The target is a DUF3757 domain-containing protein from Sulfuritalea sp.

Target sequence: MIAKRHLLCLLTSLSLAAAAHAADSYLCVAELTTGFTYDAGKKSWKSADFRSEKKLAITRARQKPYAWEAKEVGDSRPAATCERDFNEAGNLFCSGVFDLRFNKRQLRFLYVYPIGYWSDDSSNPAYREGENTPALAIGKCKAL

Starting minibinder: MSKNKDILIIKIIADDSDKESIKIGKKLAKKALKKHPDYEIIVVAKDKDGNLSFLLAMDPDGDITISKFN

Backbone model:
């Protein structure tokens, strides 16, 4: 009796665990954001803490050859793509307008906006000094 | 502003991100915000295959941000 009941419990537990691993998407919410801004009045860059309101949706990619894609909530198109699936450690690596590092076991992410300062170009309005402010964000995620 | 907000996720089924489905999502978020006035409400709409149709975020002030996925 005990061996039969333990076996049935193990089979039930394995079935539930397998179903729990079938996540199709993740929502990530920034908790801390920091970076650099340009002070036009002083004509100099400074470090700054930013408001942490950014949310990212990580979903399976709709277009080949990508495995996953990331979109800021509020945007109509994905801004980063992930060429490979999660690795064995549960890490996902995405790049594009921003870079994203996500771990599905810890449910934590790192966001990097690496534009501005090093590549500013006063002759191009999109890259004018201070137009882009480099930033980092960290936070937590949930499987949806 | 760097503090963790309490988040409430509402999951619904919607095969697309049309105006009527989004209106339903807004109504659900408003009801949830009344019950949990300090929460940020996230409505997650998925189609019958489990793919996202839209995400709707409502902050405690009632401001809405929407992303469509189909």
């Amino acid at each position: 009796m005990i061996a039969k009941r333990h076996l049935l419990c193990l089979l039930t537990s394995l079935s539930l665990a397998a179903a729990a691993h079938a996540a199709d998407s993740y929502l990530c919410v920034a908790e801390l954001t920091t970076g650099f801004t340009y002070d036009a009045g002083k004509k100099s860059w400074k470090s700054a803490d930013f408001r942490s309101e950014k949310k990212l949706a990580i979903t399976r990619a709709r277009q080949k050859p990508y495995a996953w894609e990331a979109k800021e909530v509020g945007d109509s198109r994905p801004a980063a793509t992930c060429e490979r699936d999660f690795n064995e450690a549960g890490n996902l690596f995405c790049s594009g307008v921003f870079d994203l590092r996500f771990n599905k076991r810890q449910l934590r992410f790192l966001y990097v906006y690496p534009i501005g300062y090093w590549s500013d170009d006063s002759s191009n309005p999109a890259y004018r000094e201070g137009e882009n402010t480099p930033a980092l964000a960290i936070g937590k995620c949930k499987a949806l | 502003m760097s503090k963790n907000k309490d988040i409430l996720i509402i999951k619904i089924i919607a095969d697309d991100s049309d105006k009527e489905s989004i209106k339903i999502g807004k109504k659900l978020a408003k009801k949830a915000l009344k019950k949990h006035p300090d929460y940020e409400i996230i409505v997650v709409a998925k189609d019958k295959d489990g793919n996202l149709s839209f995400l709707l975020a409502m902050d405690p002030d009632g401001d809405i941000t929407i992303s469509k996925f189909n």

Every structure and every effect on binding here is a computed prediction, not a measurement.

We begin with D61E, in a binder loop where Asp61 has no lasting contact with the target. The predicted effect is neutral. Glu61 makes no lasting contact either, and the starting design remains the parent, the best design so far on which each round builds.

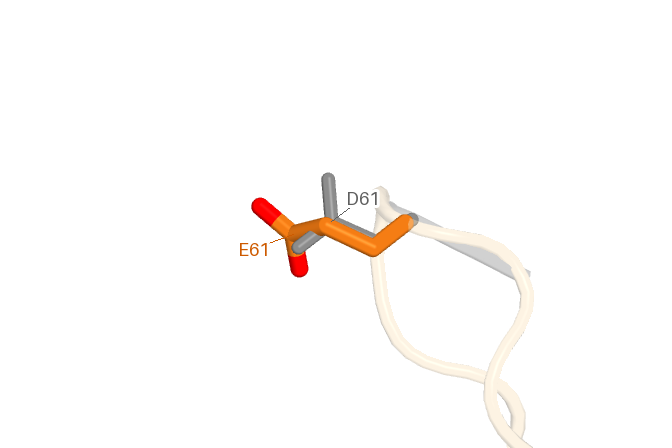
D61E, with the old side chain gray and the new one orange; target residues, blue in close-ups, are too distant to appear here. Dashes in these pictures mark polar contacts in a single prediction; the discussion ignores those that don't recur across predictions.

Round two combines L52V, S67E and F69G. The binder's loop residue Leu52 rests on target Ser25 and Thr59, and its Ser67, in strand 4, hydrogen-bonds to the backbone of target Glu72, Gly74 and Asp75. Its loop residue Phe69 lies against target Ala57, Thr59 and Lys71, with a backbone hydrogen bond to Arg62. The calculation disfavors the set. No reliable pose emerges, perhaps because nonpolar bulk and a hydrogen-bonding hydroxyl go at once, though we cannot apportion blame.

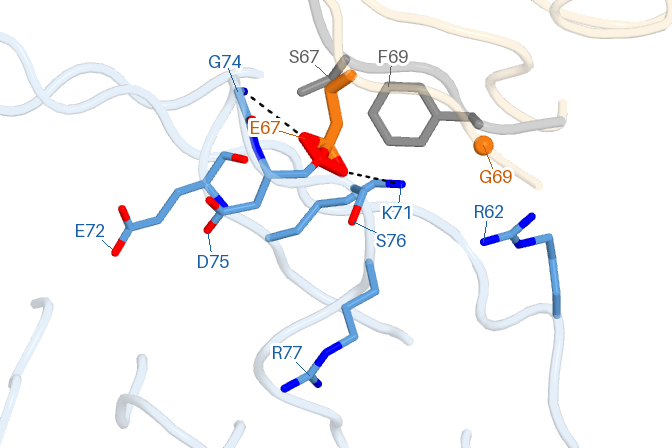
S67E and F69G, with target residues including Arg62, Lys71, Glu72, Gly74 and Asp75.

Next comes T65K, in strand 4, where Thr65 leans on target Val73. The predicted effect is large and positive, giving us a new parent. Lys65 touches both Val73 and Gly74, while binder Leu52 leaves target Ser25. The long hydrocarbon stem of lysine probably covers this target loop better than threonine can.

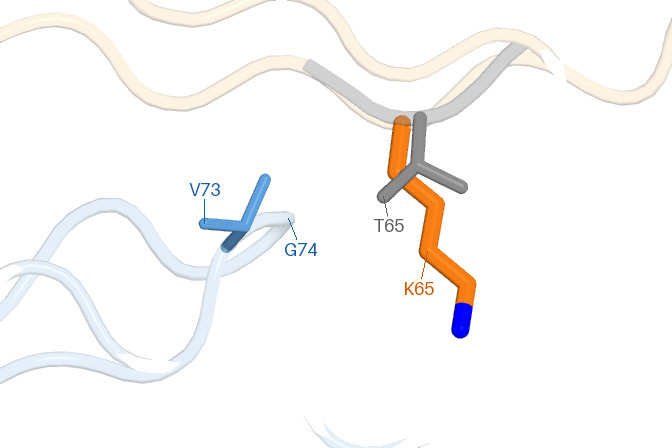
T65K beside target Val73 and Gly74.

Round four pairs D18S, at a loop position with no steady contact, with I66V in strand 4, where Ile66 grazes target Gly74 and Asp75. The pair is favored by the calculation and carried forward. Val66 also brushes target Ser76, the backbone of binder Lys68 gains a hydrogen bond to that serine, and binder Leu52 returns to target Ser25. A smaller side chain may let the strand settle closer, but neither substitution is tested alone.

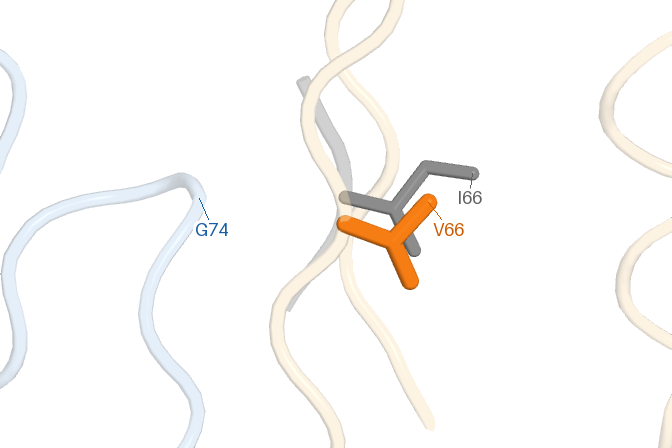
I66V beside target Gly74.

Now L52A shortens the loop leucine that sits on target Ser25. The predicted effect is negative. Ala52 makes a backbone hydrogen bond to target Arg62, and packing elsewhere is gained at target Leu144 and Val73 but lost at Glu31, Val29 and, for binder Ile42, Lys55. Leucine's bulk may help set how the whole binder sits.

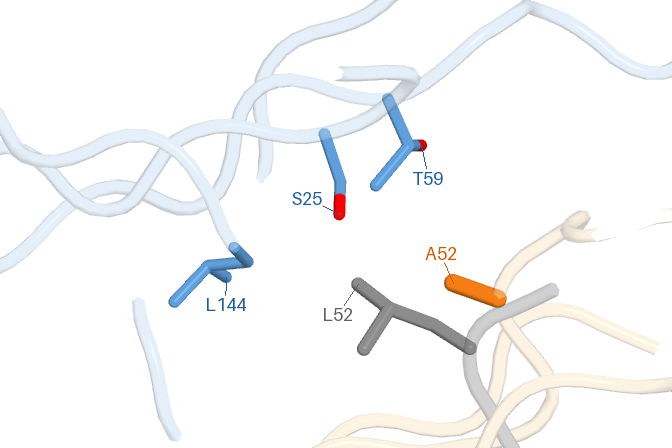
L52A with target Ser25, Thr59 and Leu144.

Round six changes the same leucine with L52T and adds N70E at the binder's terminal residue, which skims target Arg62. This is strongly disfavored by the calculation. Thr52 hydrogen-bonds to target Asp24, Ser25 and Arg62, and binder Lys46 gains a salt bridge to Asp24, but binder Ile42 again leaves target Lys55. New polar contacts seem a poor trade for leucine, although Glu70 may share the responsibility.

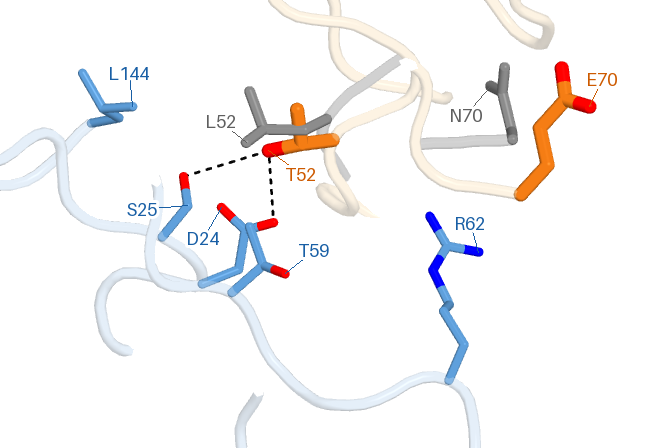
L52T and N70E with target Asp24, Ser25, Thr59, Arg62 and Leu144.

What about N70D alone, at that light contact with target Arg62? The calculation is essentially indifferent, and the parent stays. Asp70 makes a backbone hydrogen bond to Arg62, while binder Leu52 slips off target Ser25. So an acid is tolerated here, and the Ser25 contact alone cannot explain leucine's value.

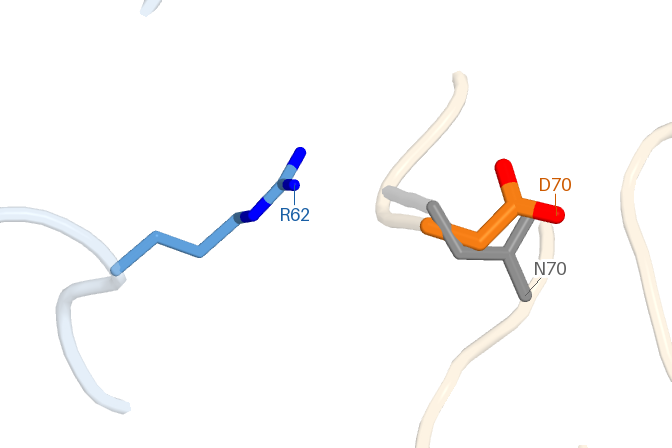
N70D beside target Arg62.

Round eight brings N4A, I7E and E40D. The binder's loop residue Asn4 touches target Glu31, Ile7 in strand 1 meets target Val29, and Glu40 in strand 2 lies against target Lys55 and forms a salt bridge with it. The predicted effect is positive, and all three join the parent. Ala4 lets go, Asp40 keeps the Lys55 interactions, and Glu7 holds Val29 while adding a salt bridge and a backbone hydrogen bond to target Lys142. Binder Asp6 now pairs with that lysine too, and binder Leu55 reaches target Val73. Matching the charge of Lys142 is a plausible reason, though the substitutions arrive together.

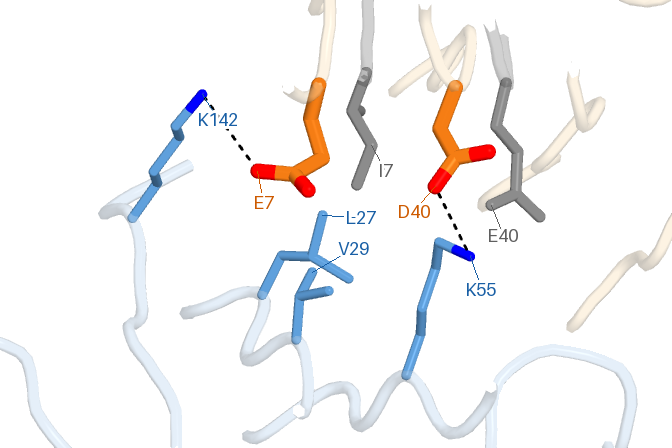
I7E and E40D with target Leu27, Val29, Lys55 and Lys142.

Then we have K5R, at a loop lysine with no steady partner, and A57V in strand 3, where the binder's Ala57 only just reaches target Lys55 and Val73. The calculation strongly disfavors the pair. Val57 presses against both residues, Arg5 sits near the like-charged target Arg51, and binder Asp6 and Glu7 lose their links to target Lys142. Crowding, repulsion or both could be responsible.

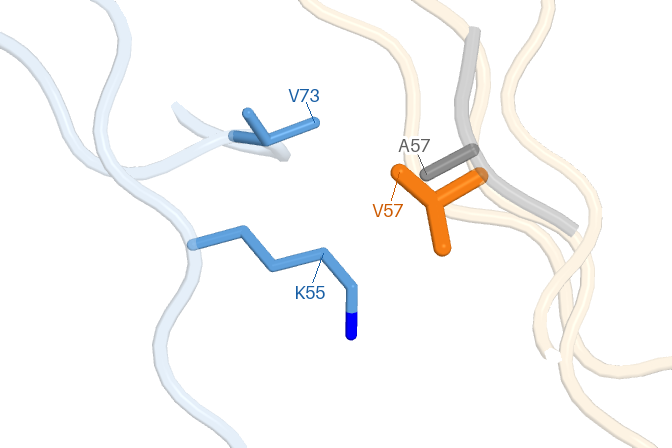
A57V with target Lys55 and Val73.

Round ten combines K5R with K11E and L28I. Lys11, in strand 1, lightly touches target Leu144, while Lys5 and the helix residue Leu28 have no regular contact. The predicted effect is negative. Glu11 and Ile28 engage nothing steadily, Arg5 again approaches target Arg51, and the same links to target Lys142 disappear. Repulsion may contribute, as may the loss of Lys11.

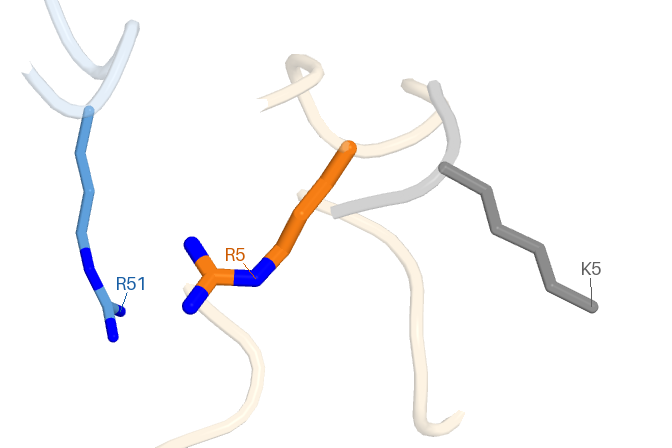
K5R near target Arg51, with the old binder laid onto the new pose.

N51T and S53L flank binder Leu52, in a loop and in strand 3, and neither original residue holds on to the target. Together they are disfavored by the calculation. The new residues make no steady contact either, yet binder Lys68 loses its hydrogen bond to target Ser76. The local contacts do not explain this result.

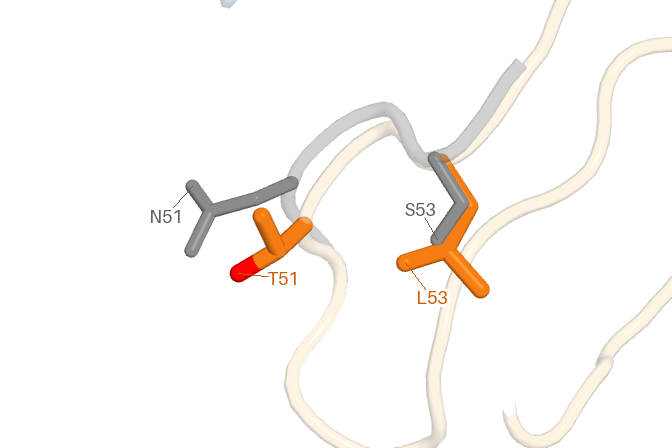
N51T and S53L, with no target residue near enough to draw.

Round twelve takes A57V by itself, at the alanine that skims target Lys55 and Val73. The predicted effect is strongly negative. Valine again packs against both, and binder Asp6 and Glu7 again part from target Lys142, so this damage does not require K5R. The branched side chain probably acts as a wedge, gaining local contact at the expense of pairings farther away.

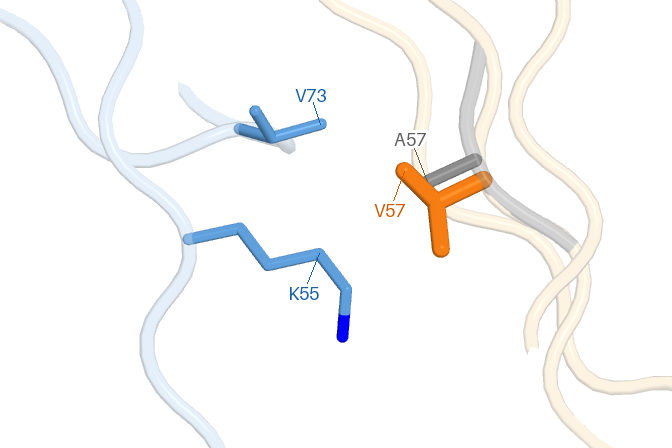
A57V on its own, with target Lys55 and Val73.

K11M replaces the strand 1 lysine that grazes target Leu144. It is heavily disfavored by the calculation. Met11 has no steady contact, and the binder loses the Glu7 salt bridge, along with packing by Leu55 on target Val73 and by Lys65 on target Gly74. Leu144 ends the target chain, so lysine's charge might be drawn to the terminal carboxylate, but the contacts do not establish this.

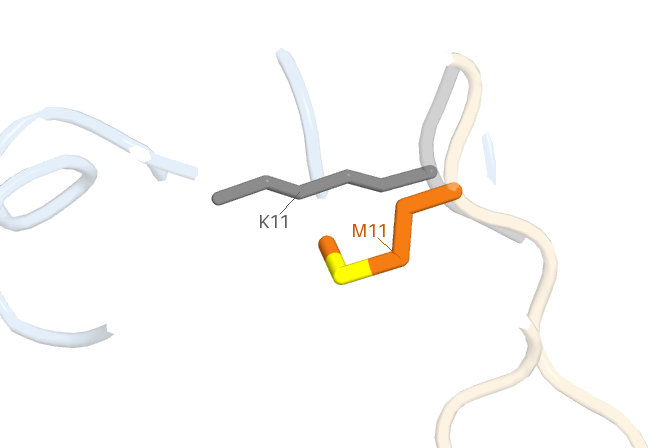
K11M, with the old binder laid onto the new pose and no target residue in range.

With L8V we stay in strand 1, at a leucine that has no regular target partner. The prediction hardly moves, and we keep the parent. Val8 is equally uninvolved, which probably explains the tolerance.

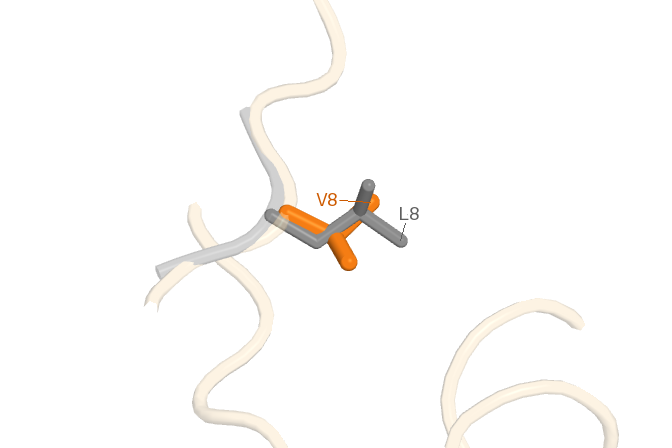
L8V, with the old binder overlaid on the new pose and no target residue close enough to show.

Round fifteen joins K11E to E20K in the helix and M58L in strand 3. Of the old residues, only Lys11 reaches the target, faintly, at Leu144. The calculation disfavors this combination. None of the new residues makes steady contact, the pose shifts, and polar links to target Lys142 and Ser76 are lost. This fits a role for the charge of Lys11 without isolating it.

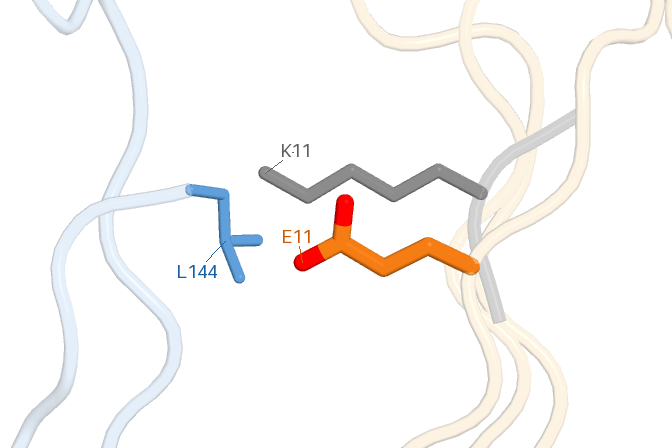
K11E with target Leu144.

Round sixteen pairs E7Q with D16N. Glu7 rests on target Val29 and bonds to target Lys142, whereas the loop residue Asp16 has no steady contact. The predicted effect is negative. Asn16 stays uninvolved, and Gln7 keeps Val29 but loses Lys142, as does binder Asp6; the Lys68 bond to target Ser76 also goes. Since glutamine is a neutral near-match to glutamate in shape, the charge probably matters, though D16N cannot be excluded.

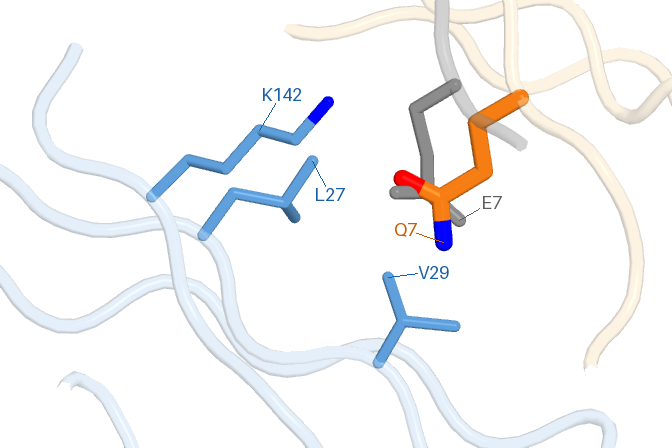
E7Q with target Leu27, Val29 and Lys142.

The best design is therefore the parent from round eight, carrying N4A, I7E, D18S, E40D, T65K and I66V. The calculation strongly favors it over the start and predicts its interface with confidence.

Final sequence: MSKAKDELIIKIIADDSSKESIKIGKKLAKKALKKHPDYDIIVVAKDKDGNLSFLLAMDPDGDIKVSKFN

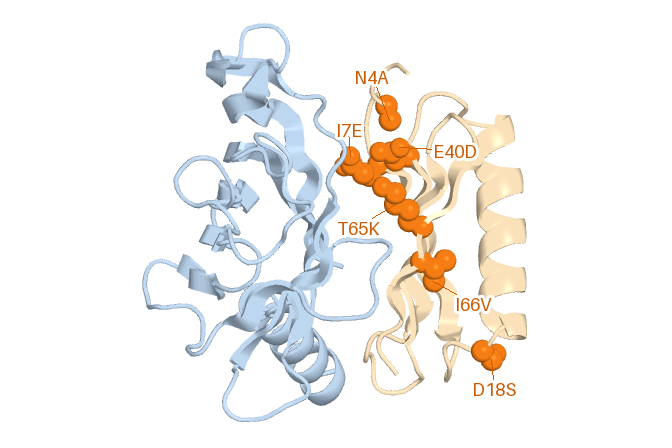
The final complex, with the target pale blue, the binder pale orange and side chains that differ from the start as orange spheres.

So what does this target want? The predictions favor acids facing its lysines: binder Asp6 and Glu7 at target Lys142, and an acid at binder position 40 for target Lys55. They favor designs that retain nonpolar packing, with binder Ile9 on target Lys142, Ile42 on target Leu27 and Lys55, Val44 on target Leu144, and Phe69 on target Thr59 and Lys71. Along the target stretch from Lys71 to Ser76, the preferred binder offers Leu55 and a long Lys65 for packing, and Ser67 and the Lys68 backbone for hydrogen bonds.

On the binder, the predictions also favor keeping leucine at 52, lysine at 11 and a small alanine at 57. They argue against a smaller or polar residue at 52, valine at 57 and, less certainly, arginine at 5 or a neutral residue at 7. Above all, they warn against gaining a local contact at the cost of the charge pairing around target Lys142.